Nanobody variants against a helix-turn-helix transcriptional regulator

The target was a helix-turn-helix transcriptional regulator from Cyanobacteriota.

Target sequence, possibly one domain of the protein: MEMIEKINYENRAKIFTALSDPTRLRLVDLLLSTDEISCSEIAEQLDISLSLSCHHLKVLTEAGLAKNYKKGQTRYYSLDRTILNSTLESLNSLIR

Starting nanobody, numbered sequentially rather than by an antibody scheme: QVQLQESGGGLVQPGSSLRLSCAASGFTFGDYMMAWVRQAPGKGPEWVSSIGIIFDTTWYATSVKGRFSISRDNPSKTLYLQMNSLRPEDSAVYYCARSKFPGSLSGIDYRGQGTQVTVSS

The predicted pose of the binder on its target:
């Protein structure tokens, strides 16, 4: 049986905790479809308050699933696909 | 090249149900958000519903929410729209579309030729 050499169970647990919310799963789907999106655009697309949108993005960012940058006066977010993919592949590898 | 082919339209009475299908080819279907758009005679196109990539998150126009249900089957590369409690104002040509954004016509890069839905008493 192969163990994925870079498994980090503490970081993996943070990622799964960040994904254990229905709104954050919807947010991941949205981030996968767009190149970049602002907190206010997310609030509109998910039909949630601006403060709730920014809260969910903060949770994803602190888990390492999202990254952000400023463009002018607006902060944009995108998914860190590498971290999400490596986490899911490490579990898939163990199940097989 | 991207191809989207709708089917399942028809003439039905108000209150009836229809299920539309869309066969997709020419791209990796599971990597894209998909949408339904409709256009009634003499009107501009109207976004109806979208479905996400991994978690199948759904979005609906206010006019169809609670009556329509979008779904997808990635192994068969097929998009669906279940339309319940149909009304005369739902009469339109329905188009399957590939999109980058839910909730609007923005980001639609491909659509099919459409299937006619007519709801009349």
């Amino acid at each position: 049986m192969e163990m994925i050499e870079k498994i980090n169970y503490e970081n993996r647990a943070k990622i799964f905790t960040a994904l254990s919310d229905p709104t954050r799963l919807r947010l991941v789907d949205l981030l996968l479809s767009t190149d970049e999106i602002s907190c206010s655009e997310i609030a509109e697309q998910l039909d949630i308050s601006l403060s709730l949108s920014c809260h969910h993005l903060k949770v994803l960012t602190e888990a390492g699933l999202a990254k952000n940058y400023k463009k002018g006066q607006t902060r944009y977010y995108s998914l860190d696909r590498t971290i999400l993919n490596s986490t899911l592949e490490s579990l898939n590898s163990l199940i097989r | 090249q991207v191809q989207l082919q709708e089917s399942g339209g028809g003439l039905v009475q108000p209150g009836s149900s229809l299920r539309l299908s869309c066969a997709a080819s020419g791209f990796t279907f599971g990597d894209y958000m998909m949408a339904w758009v409709r256009q009634a005679p003499g009107k501009g196109p109207e976004w109806v519903s979208s479905i996400g990539i991994i978690f199948d998150t759904t979005w609906y126009a206010t006019s169809v929410k609670g009556r329509f249900s979008i779904s997808r089957d990635n192994p068969s590369k097929t998009l669906y729209l279940q339309m319940n409690s149909l009304r005369p104002e739902d009469s339109a040509v329905y188009y399957c579309a590939r999109s980058k954004f839910p909730g609007s016509l923005s980001g639609i890069d491909y659509r099919g030729q459409g299937t006619q839905v007519t709801v009349s008493s």

Every structure and outcome described here was computed, and none was measured in an experiment.

Round 1 changed I to H at position 54, in the nanobody's second binding loop, CDR2. Predicted affinity was lower. Neither version could be placed reliably on the target, so no contacts explained the cost of exchanging a hydrocarbon side chain for a polar ring. The starting sequence remained the template, the best design so far and the basis for the next mutation.

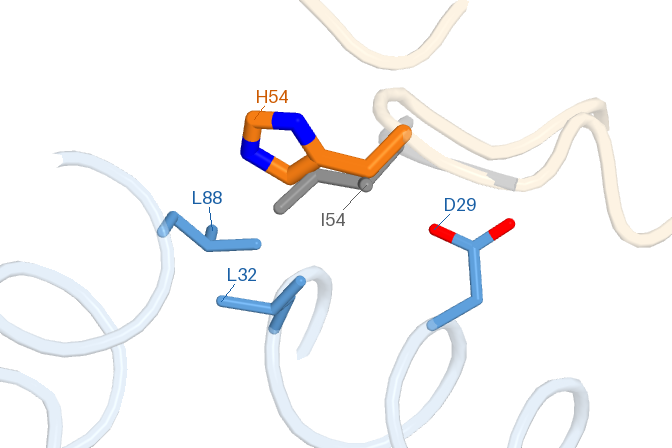
I to H at position 54 with target D29, L32 and L88, showing the old side chain in gray, the new one in orange and target residues in blue. Here and below, any dashes link polar atoms that lie close in one sampled model; the text counts only contacts that most of the models share.

Round 2 changed D to L at position 56, also in CDR2, and was predicted to be beneficial. The nanobody now took up a defined position, with the backbone of its L56 hydrogen-bonded to D29 on a target helix. The original aspartate may have been repelled by this acidic residue, or leucine may have better supported the loop's shape. L56 was carried forward into the template.

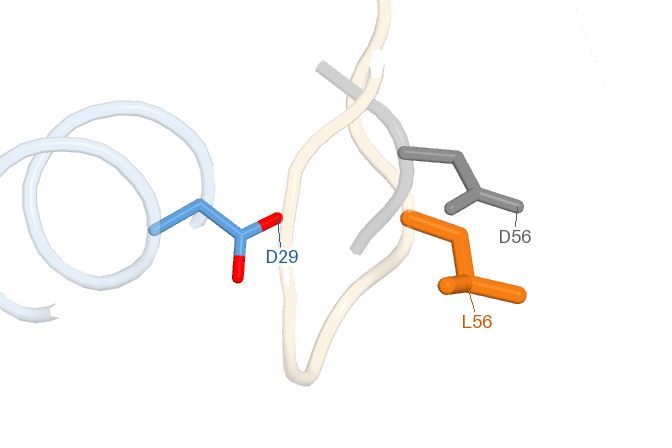
D to L at position 56, shown with target D29.

In round 3, F to S at position 55 of CDR2 was strongly disfavored by the calculation. F55 had rested against target L19, L25, V28 and D29 while its backbone hydrogen-bonded to D29. With serine, the model found no dependable binding arrangement. A small polar side chain probably could not cover this largely hydrophobic patch as the aromatic ring had.

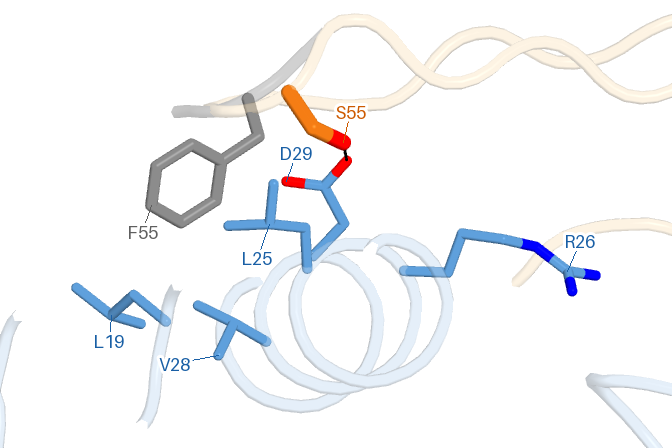
F to S at position 55, with target L19, L25, R26, V28 and D29.

Round 4 tried T to W at position 57 of CDR2, and computed binding went down sharply. T57 had touched target L25, R26 and D29, and had hydrogen-bonded to D29 through both its backbone and its hydroxyl group. The mutant's placement was uncertain. Tryptophan lacks the hydroxyl and was probably too bulky to sit so close to the helix.

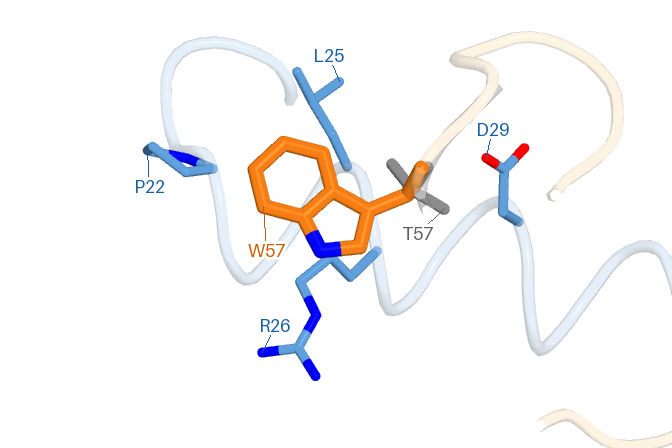
T to W at position 57, with target P22, L25, R26 and D29.

Round 5 moved to CDR1 with M to N at position 33, which was predicted to be highly deleterious. The nanobody's M33 had lain against the target's S33, whereas the mutant had no well-defined interface. Asparagine is shorter and more polar than methionine and may have failed to fill the same space.

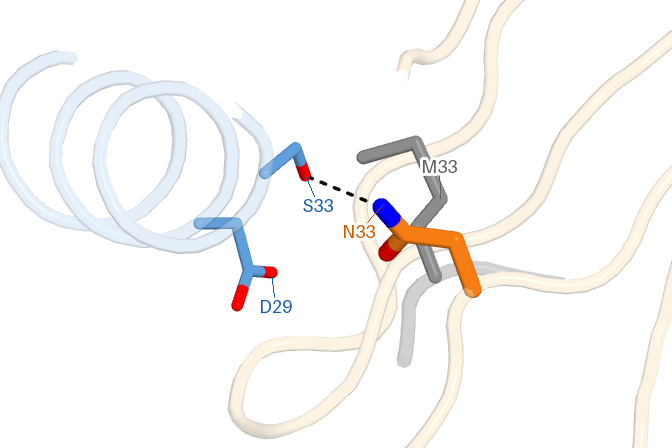
M to N at nanobody position 33, with target D29 and S33.

In round 6, L to G at position 56 made the nanobody much less likely to bind, by the model. L56 had bonded to target D29 only through its backbone, which glycine could also do in principle, yet no reliable complex emerged. Glycine's flexibility may have loosened the loop. Since it is also uncharged, removing a charge was probably not the whole reason leucine had outperformed aspartate.

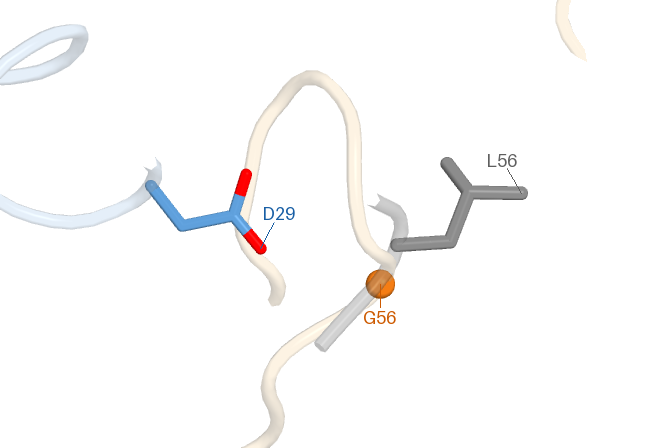
L to G at position 56, alongside target D29.

Round 7 tested M to E at position 33, and predicted affinity was far lower. Methionine's contact with target S33 gave way to an uncertain arrangement of the two chains. Glutamate has roughly methionine's reach, so length alone seemed insufficient. Together with asparagine, it suggested a need for a nonpolar side chain.

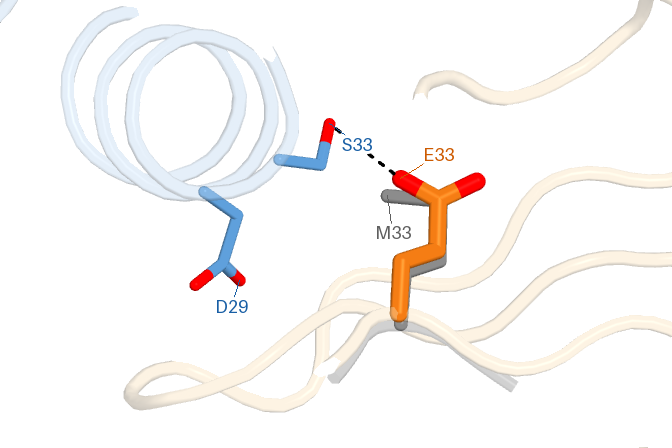
M to E at nanobody position 33, with target D29 and S33.

Round 8 changed F to Q at position 55, and computed binding fell steeply. The ring had covered target L19, L25, V28 and D29, but the glutamine variant could not be positioned with confidence. Glutamine is larger than serine, yet its polar amide was probably still a poor partner for leucine and valine side chains.

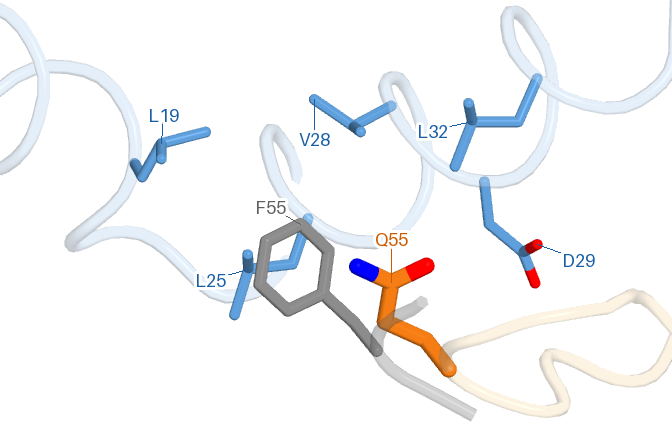
F to Q at position 55, with target L19, L25, V28, D29 and L32.

In round 9, T to V at position 57 was heavily disfavored by the calculation. Threonine had fitted against target L25, R26 and D29, while valine left the binding geometry unresolved. The two are nearly the same shape, but valine has a methyl group in place of the hydroxyl. This pointed to the side-chain hydrogen bond with target D29 as the likely requirement, consistent with the tryptophan result.

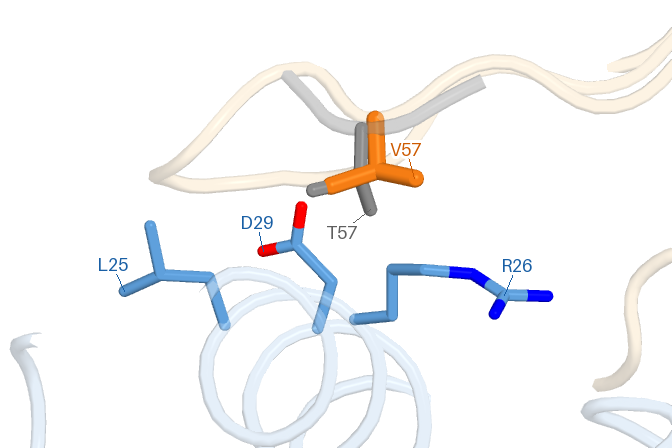
T to V at position 57, with target L25, R26 and D29.

Round 10 changed G to R at position 103, in CDR3, and predicted affinity was higher. Glycine had made no consistent contact. Arginine lay against target Q45 and D47, formed a salt bridge with D47 and hydrogen-bonded to the backbone of target E44, while its own backbone bonded to Q45. The nanobody's F101 and P102 also came into contact with Q45. A long, positively charged side chain seemed to suit this acidic stretch and help seat the loop. R103 joined L56 in the template.

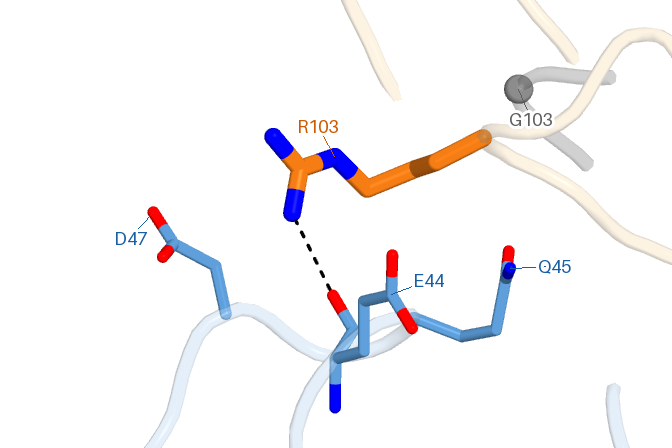
G to R at position 103, with target E44, Q45 and D47.

Round 11 tried F to N at position 55, which was predicted to be strongly deleterious. Asparagine kept the contacts with target L25 and D29, including the backbone bond to D29, and added a hydrogen bond to the backbone of L25, but it lost target V28. Elsewhere, nanobody T57 parted from target L25, and W59 from target R26 and L46. A new salt bridge between nanobody K100 and target D35 did not compensate. The ring apparently helped hold the neighboring part of CDR2 against the target.

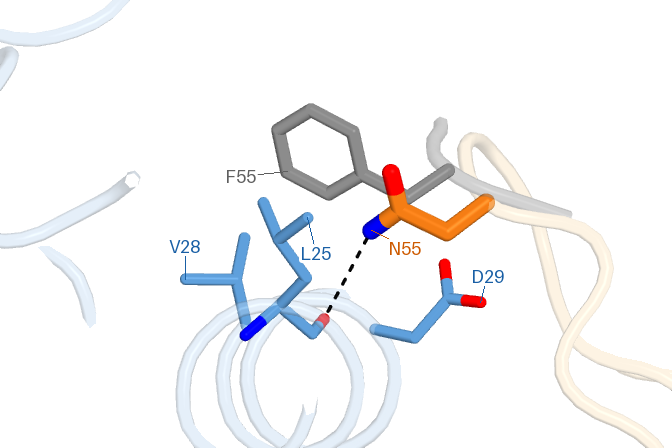
F to N at position 55, with target L25, V28 and D29.

In round 12, I to V at position 54 was predicted to be neutral. Both residues touched target L32 and made a backbone hydrogen bond to target D29, so isoleucine's extra carbon seemed to contribute little. The template kept I54.

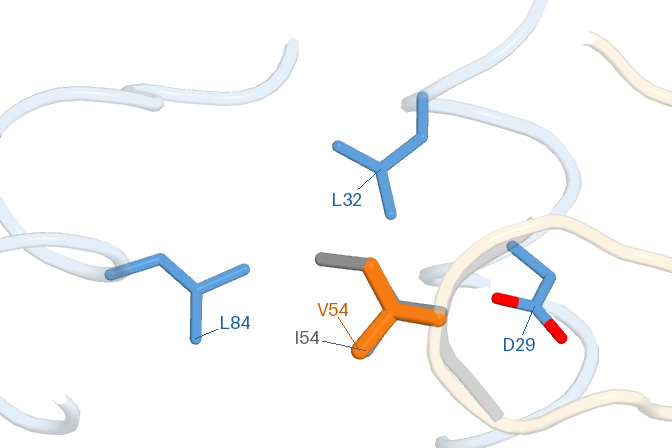
I to V at position 54, with target D29, L32 and L84.

Round 13 changed I to E at position 53 of CDR2, and the model judged binding much less likely. I53 had leaned on target L32 and S33, with its backbone bonded to D29. No trustworthy placement was found for the mutant. Glutamate probably sacrificed nonpolar packing while bringing a negative charge close to the target aspartate that the loop gripped.

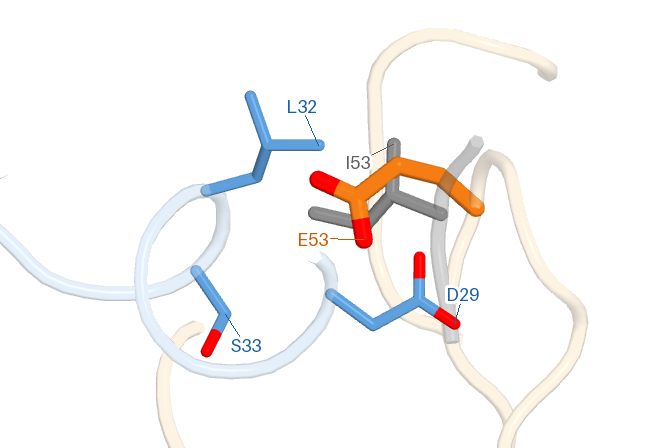
I to E at position 53, with target D29, L32 and S33.

In round 14, R to K at position 103 left computed binding about the same. Lysine retained the packing against target Q45 and D47, the backbone bond to Q45 and the salt bridge to D47, losing only the bond to target E44. Positive charge and reach therefore seemed more important than that extra hydrogen bond. R103 stayed in the template.

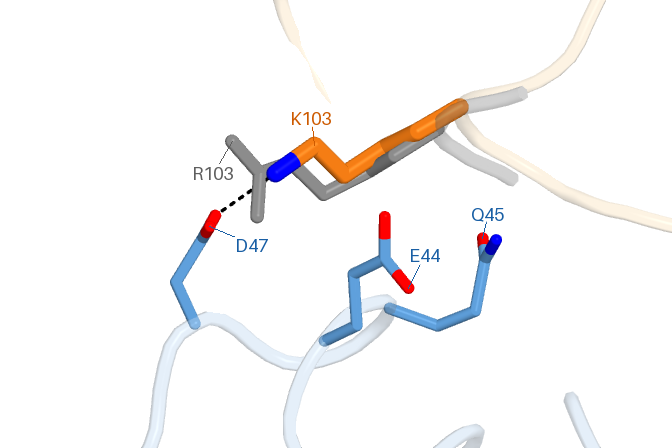
R to K at position 103, with target E44, Q45 and D47.

Round 15 tested M to R at position 33, and predicted affinity was much lower. Where methionine had met target S33, arginine yielded no settled interface. Neutral polar, acidic and basic replacements had now all fared badly. Methionine's modest contact hardly explained this, and it may also have supported the nanobody's own loops through nonpolar packing.

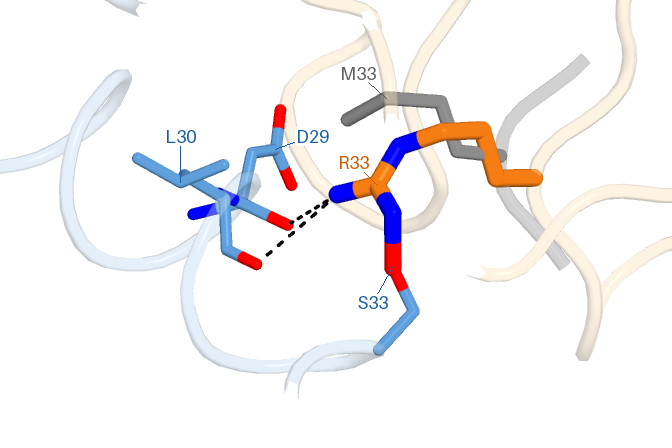
M to R at nanobody position 33, with target D29, L30 and S33.

Round 16 changed W to V at position 59 of CDR2, and computed binding went down. Tryptophan had spanned target R26 and L46 and hydrogen-bonded to the backbone of target Q45. Valine made no lasting contact, presumably because it is short and has no side-chain hydrogen bond donor. The salt bridge from nanobody R103 to target D47 also disappeared, suggesting that W59 helped keep CDR3 aligned.

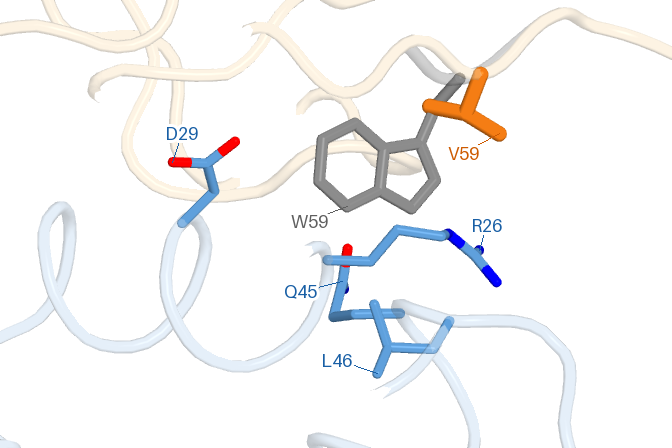
W to V at position 59, with target R26, D29, Q45 and L46.

In round 17, P to E at position 102 of CDR3 was strongly disfavored by the calculation. Proline had nestled against target L30 and Q45, but with glutamate the model could not locate the nanobody reliably. The mutation probably relaxed the loop and placed a charge beside a hydrophobic target residue.

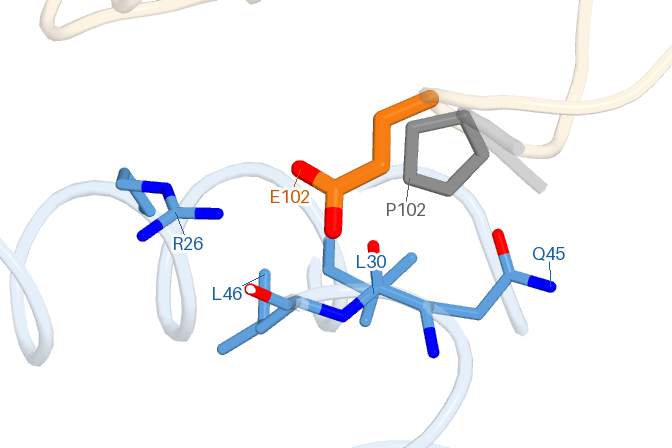
P to E at position 102, with target R26, L30, Q45 and L46.

Round 18 tried P to F at position 102, which was predicted to be deleterious, though less so than glutamate. Phenylalanine kept the contact with target L30, reached target L46 and exchanged packing on target Q45 for a backbone hydrogen bond to it. The backbone of nanobody T58 also gained a bond to target R26. These additions brought no net benefit, perhaps because proline's compact, rigid ring shaped the loop better. The template kept P102.

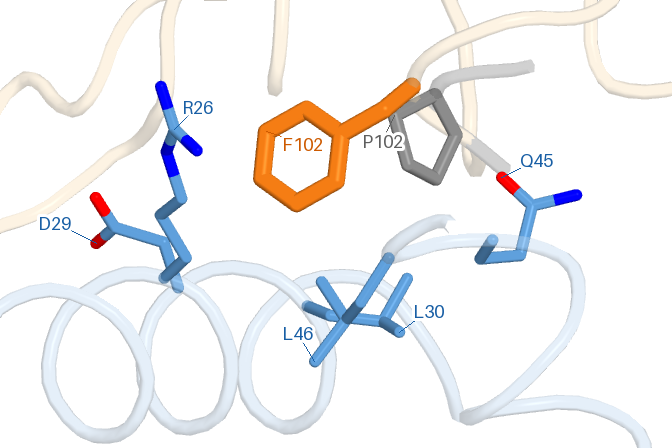
P to F at position 102, with target R26, D29, L30, Q45 and L46.

Round 19 changed I to L at position 54, and computed binding went up. Leucine made the same contact with target L32 and the same backbone bond to target D29, while nanobody I53 lost its own backbone bond to D29. The contacts did not explain the gain. Unlike isoleucine and valine, leucine branches farther from the backbone, which may have eased the fit while keeping the hydrocarbon character that histidine lacked. L54 was carried forward.

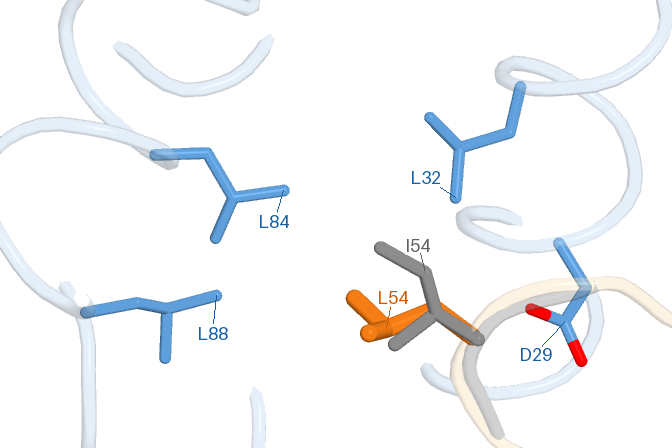
I to L at position 54, with target D29, L32, L84 and L88.

The best design overall combined I to L at position 54, D to L at position 56 and G to R at position 103. Its predicted affinity was far higher than that of the starting nanobody, although confidence in the modelled interface was only moderate.

Final sequence: QVQLQESGGGLVQPGSSLRLSCAASGFTFGDYMMAWVRQAPGKGPEWVSSIGILFLTTWYATSVKGRFSISRDNPSKTLYLQMNSLRPEDSAVYYCARSKFPRSLSGIDYRGQGTQVTVSS

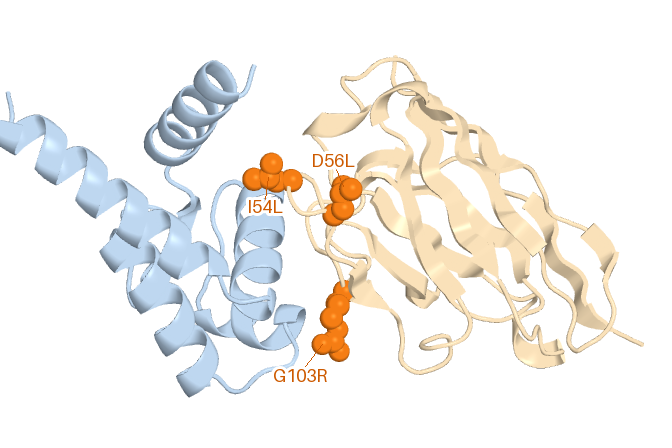
The whole final complex, with the target in pale blue, the nanobody in pale orange and side chains that differ from the start as orange spheres.

Against this target, the predictions favored a largely hydrophobic CDR2 that gripped target D29 through the backbone of nanobody positions 54 to 57 and the hydroxyl of T57. They preferred phenylalanine at 55 over the patch of target L19, L25 and V28, isoleucine at 53 and leucine at 54 against target L32, and leucine at 56, possibly for loop shape. Around this core, they favored nonpolar methionine at 33 beside target S33, a large tryptophan at 59 reaching target R26 and L46, proline at 102 against target L30 and Q45, and arginine or lysine at 103 to pair with target D47.

The changes to avoid, by the same predictions, were polar or charged side chains at nanobody positions 33, 53, 54 and 55, aspartate or glycine at 56, loss of the hydroxyl at 57, a small side chain at 59, and acidic or bulky replacements at 102. Extra hydrogen bonds did not raise computed binding when they came at the expense of a well-fitted nonpolar residue.